Biochemist: The target is a Rieske domain-containing protein from Sphingomonadales: MLQSKEKVGTLSQLVENGPLKAKVADTRILVFMADGVPVATQARCPHAQGPLHQGEICGAVLTCPWHGWSFDLVTGECEEDPDLTIERYTVTLDGDDIYVSV

The starting binder is a nanobody, numbered sequentially along its chain: QVQLQESGGGLVQAGGSLRLSCAAAGRIDDSYKMGWFRQAPGKEREFVGTMRWGDGTTYYADSVKGRFIISRDNAKNTVYLQMNSLKPEDTAVYYCAARDRRIRTGRAYPYWGQGTQVTVSS

Where do they meet?

Structural biologist: All structures and outcomes here are computed, not measured. The site combines strands carrying target Glu56, Gly68, Trp69, Ser70 and Asp72 with loops around Pro65–His67 and the acidic Glu77–Pro82 stretch. The binder approaches with all three CDRs and framework residues Phe47 and Asp62.

Biochemist: Is the first trial, R101K, T105Y, G106D and A108V, enhancing, neutral or detrimental?

Structural biologist: Predicted to be detrimental. In CDR3, Ala108 rests against target Glu79, while Arg101 grazes that region and Thr105 and Gly106 skim target Glu77. The variant has no reliable pose. Aspartate might repel these acids, but four substitutions share the blame.

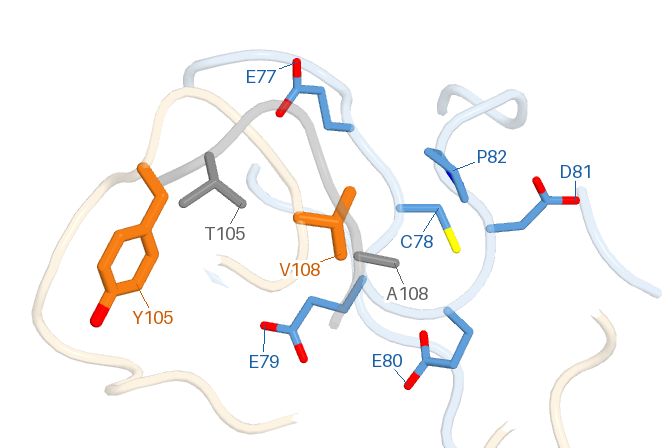
A108V and T105Y near target Glu77–Pro82, with old side chains gray, new ones orange and target residues blue. Only one of the repeated predictions is pictured each time, with dashes for its possible hydrogen bonds; the description keeps to bonds found in a majority of the models.

Biochemist: What happens to binding with T50I, R52N, Y59F and R101S?

Structural biologist: It is expected to deteriorate, with no dependable placement. In CDR2, Arg52 forms a salt bridge with target Glu56, which neutral asparagine cannot, and Tyr59 lies against target Thr63, Pro65, His67 and Gly68. Thr50 and Arg101 are marginal contacts. No single cause is isolated.

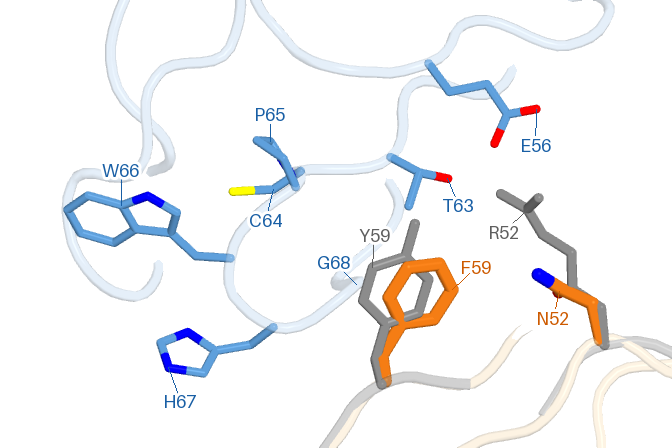
Y59F and R52N overlaid on the parent pose near target Glu56 and Thr63–Gly68.

Biochemist: What would you anticipate from A108H alone?

Structural biologist: A predicted decline. Alanine's methyl sits against target Glu79, and with histidine the binder finds no convincing position. The larger ring may fit poorly among its present neighbors.

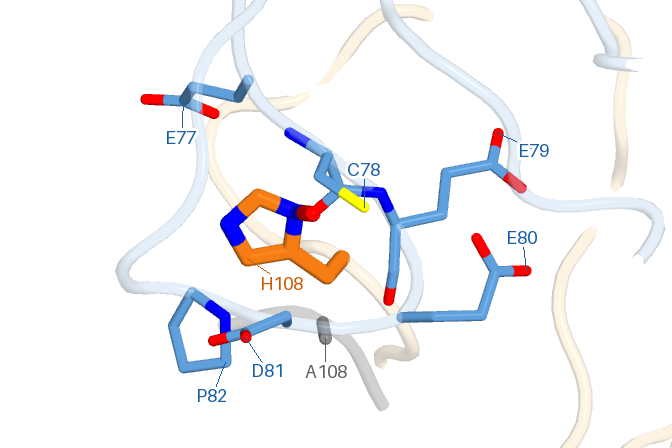
A108H near target Glu77–Pro82.

Biochemist: How would you classify Y32L, R99K, D100T and R104V?

Structural biologist: Detrimental in the prediction, with the pose unresolved. Binder Tyr32 and Asp100 make no consistent contact, and Arg99 leans on target Glu79. Arg104 pairs with target Asp72 and touches Val74. Valine forfeits that charge pair, a plausible but unproven cause.

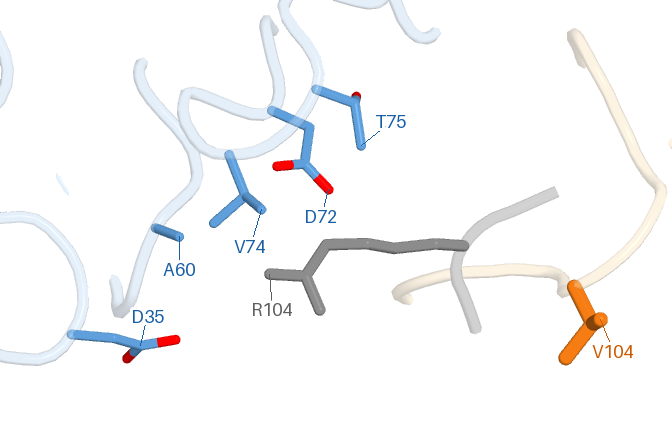
R104V overlaid on the parent pose near target Asp72, Val74 and Thr75.

Biochemist: How does binding respond to T50V, Y59M, G106E and Y109A?

Structural biologist: The prediction is that it weakens, and no trustworthy pose emerges. The binder gives up Tyr59's ring by the target's His67 loop and Tyr109's against Glu79, while adding an acid near target Glu77. Any of these could contribute.

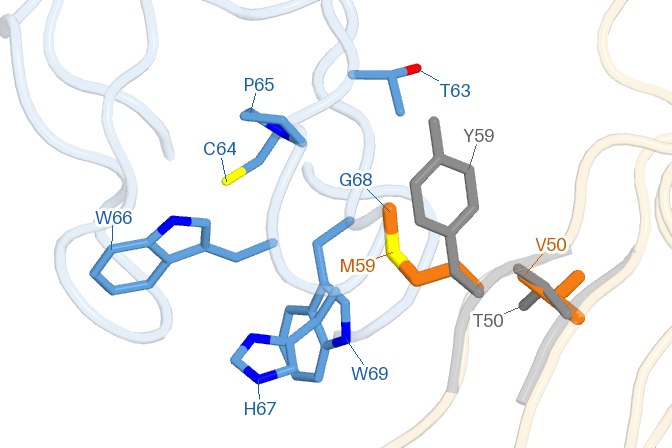
Y59M and T50V overlaid on the parent pose near target Thr63–Trp69.

Biochemist: And if you tried K33R with A108G?

Structural biologist: I would expect a decline; the placement is uncertain. Lys33 in CDR1 hydrogen-bonds to target Ser70 and forms salt bridges with Glu79 and Glu80. Arginine keeps the charge but changes the geometry, while glycine removes the methyl touching target Glu79. Their effects cannot be separated.

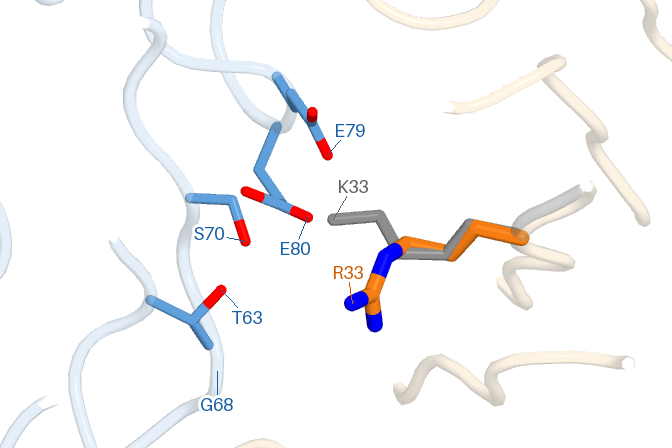
K33R overlaid on the parent pose near target Ser70, Glu79 and Glu80.

Biochemist: Where does Y59F fall by itself?

Structural biologist: It is predicted to be detrimental, leaving no credible pose. Only the hydroxyl goes, and Tyr59 shows packing against the target's His67 loop without a hydrogen bond, so the contacts don't explain this.

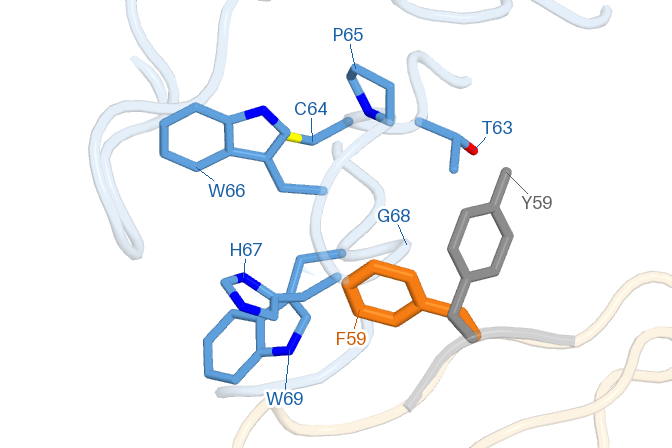
Y59F overlaid on the parent pose near target Thr63–Trp69.

Biochemist: What happens with Y109I?

Structural biologist: Predicted binding stays about level. Isoleucine meets target Glu79 as tyrosine does, but the binder shifts. Its Lys33 gains a hydrogen bond to the backbone of target Gly68, and its Arg101 pairs with Glu56. Meanwhile, binder Ala108 leaves target Glu79, and binder Glu44 approaches the like-charged target Asp83. These may cancel out. The starting design remains the parent sequence.

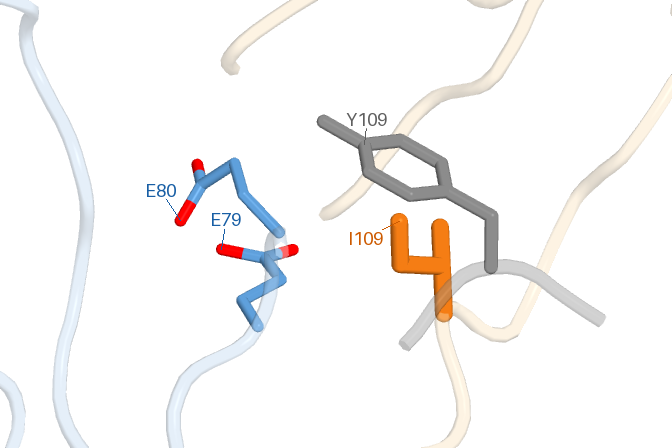
Y109I beside target Glu79 and Glu80.

Biochemist: What do you anticipate from R99K with T105S?

Structural biologist: A predicted improvement. Lys99 keeps arginine's packing against target Glu79 and adds a salt bridge, while Ser105 loses threonine's faint contact with Glu77. Binder Tyr109 now also touches and hydrogen-bonds to target Glu80. These gains may outweigh binder Glu44 nearing target Asp83, though neither substitution earns sole credit. Both enter the parent sequence.

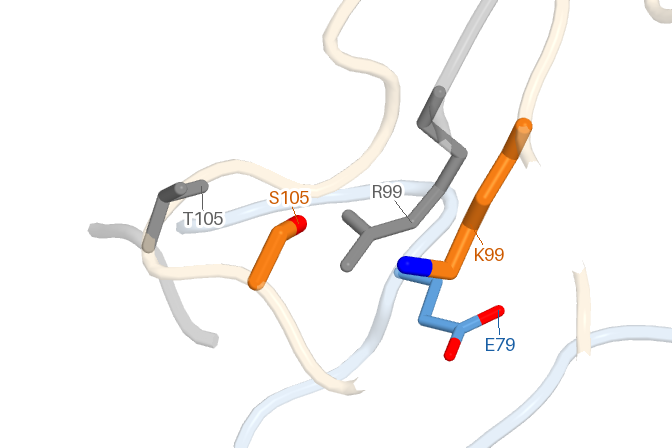
R99K and T105S, with target Glu79.

Biochemist: How would you classify A108H on this background?

Structural biologist: Strongly detrimental, as modelled. Alanine's contact with target Glu79 again gives way to an unresolved pose, suggesting that these surroundings don't accommodate the ring either.

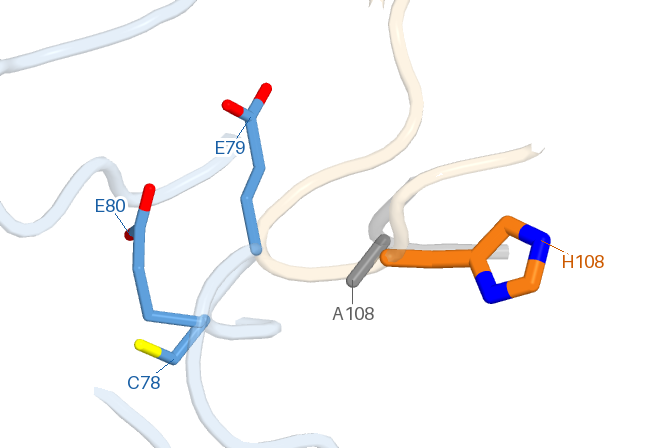
A108H overlaid on the parent pose near target Cys78, Glu79 and Glu80.

Biochemist: What does Y109F do to binding?

Structural biologist: It is expected to improve. Phenylalanine stays against target Glu79 but loses tyrosine's packing and hydrogen bond with Glu80. That bond is evidently dispensable, although the contacts don't explain the gain. Phe109 joins the parent sequence.

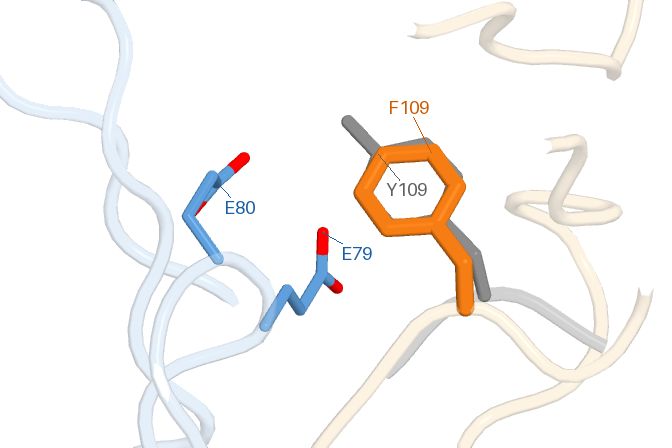
Y109F beside target Glu79 and Glu80.

Biochemist: Suppose you tried T50V, Y59E, K99N and R101S?

Structural biologist: A steep predicted decline, without a settled pose. Glutamate replaces the ring against target Pro65, His67 and Gly68, while the binder loses positive charges near target Glu79 and Glu56. Becoming more negative probably suits this acidic site poorly.

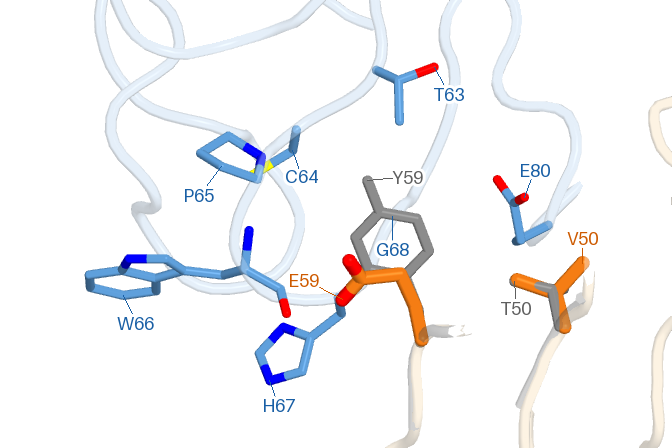
Y59E and T50V overlaid on the parent pose near target Pro65–Gly68 and Glu80.

Biochemist: What is your classification of K99W, R104A, R107K and F109E?

Structural biologist: Predicted to be strongly detrimental. The binder shifts, with Trp99 packing against target Glu79 and Glu80 and hydrogen-bonding to Glu79's backbone. Binder Lys33 also reaches the backbone of target Gly68. However, Arg104's salt bridge to target Asp72 and Arg107's to Glu77 disappear, as does the packing of Phe109 on target Glu79 and Asp62 on target His67. Those losses presumably dominate.

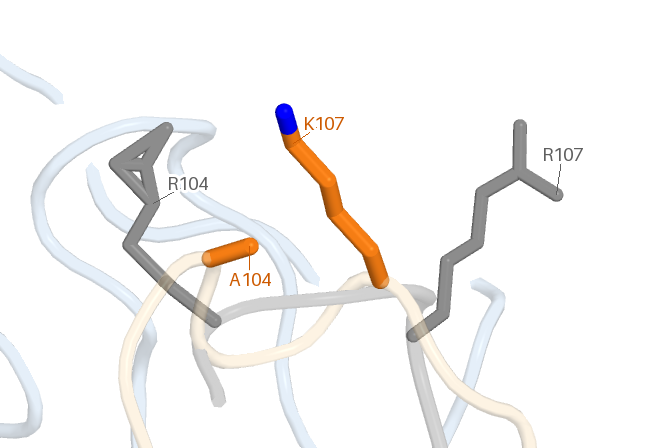
R104A and R107K, with the old binder overlaid on the new pose and no target residue close enough to draw.

Biochemist: What happens with Y59F in the current parent sequence?

Structural biologist: Predicted binding deteriorates sharply. Tyrosine rests on target Pro65, His67 and Gly68, whereas the phenylalanine variant cannot be placed reliably. Again, no specific contact accounts for it.

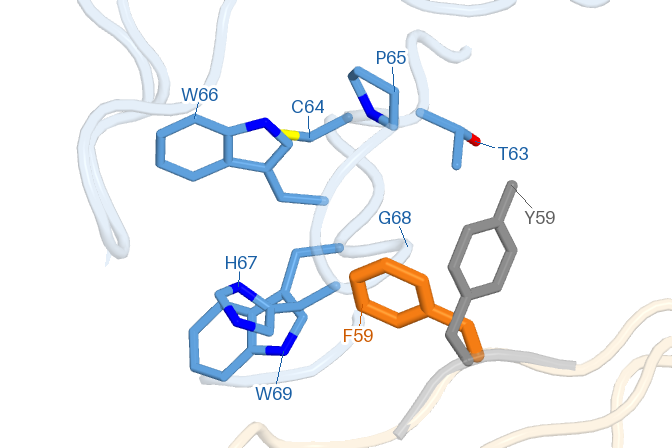
Y59F overlaid on the parent pose near target Thr63–Trp69.

Biochemist: What would you expect from K33Y?

Structural biologist: A large decline in predicted binding, with no clear pose. Lysine's amine links target Ser70, Glu79 and Glu80. A bulky, neutral ring cannot reproduce those salt bridges, which probably anchor the binder.

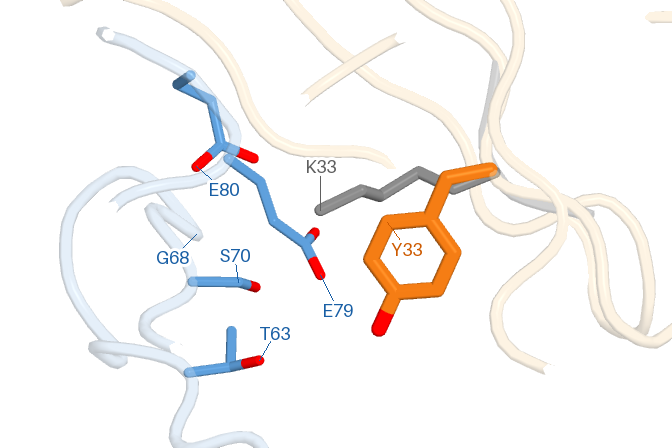
K33Y overlaid on the parent pose near target Ser70, Glu79 and Glu80.

Biochemist: Are Y59F, K99L, R107K and A108H together enhancing, neutral or detrimental?

Structural biologist: Predicted to be enhancing, and all four enter the parent sequence. His108 packs against target Pro82, where alanine only skims Cys78 and Glu79. Leu99 preserves lysine's contact with target Glu79. Phe59 keeps target His67 and Gly68 but loses Pro65, and Lys107 gives up arginine's salt bridge to target Glu77. Since Y59F and A108H each hurt alone, their effects apparently depend on the accompanying substitutions.

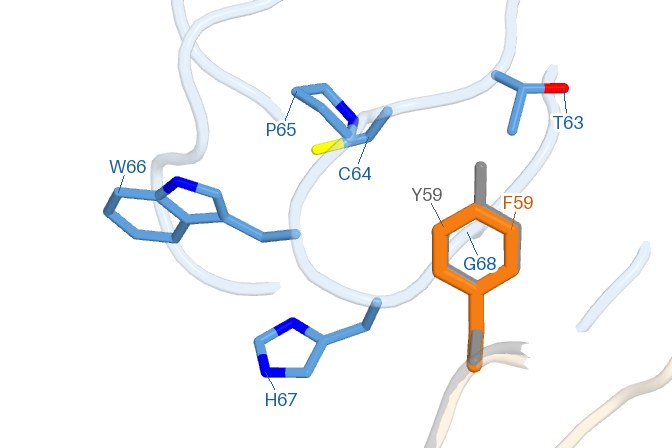
Y59F beside target Thr63–Gly68.

Biochemist: Which design is best overall?

Structural biologist: That one, carrying Y59F, R99L, T105S, R107K, A108H and Y109F relative to the start. Its predicted binding is far better, though confidence in the interface is only moderate. Its sequence is: QVQLQESGGGLVQAGGSLRLSCAAAGRIDDSYKMGWFRQAPGKEREFVGTMRWGDGTTFYADSVKGRFIISRDNAKNTVYLQMNSLKPEDTAVYYCAALDRRIRSGKHFPYWGQGTQVTVSS

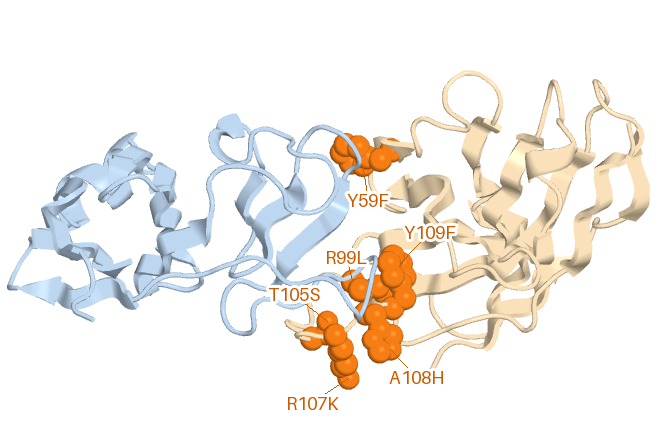
The final complex, with the target pale blue, the binder pale orange and side chains differing from the start as orange spheres.

Biochemist: So what does this target want from a binder?

Structural biologist: The predictions favor positive charges placed against its acids: Lys33 at target Glu79 and Glu80, with a hydrogen bond to Ser70; Arg52 and Arg101 at target Glu56; and Arg104 at target Asp72. Of these, only Lys33 is tested alone.

They also favor nonpolar packing around those pairs, with binder Leu99 and Phe109 against target Glu79, and framework Phe37 and Phe47 against target Glu80, Phe47 also reaching Trp69. The target's His67 takes an aromatic ring at binder position 59 and a hydrogen bond from Asp62, while target Pro82 takes His108.

The predictions discourage replacing Lys33, and disfavor combinations that strip the interface arginines or add acids at binder positions 59, 106 or 109. Phe59 and His108 are favored only together with Leu99 and Lys107, so avoid introducing either on its own.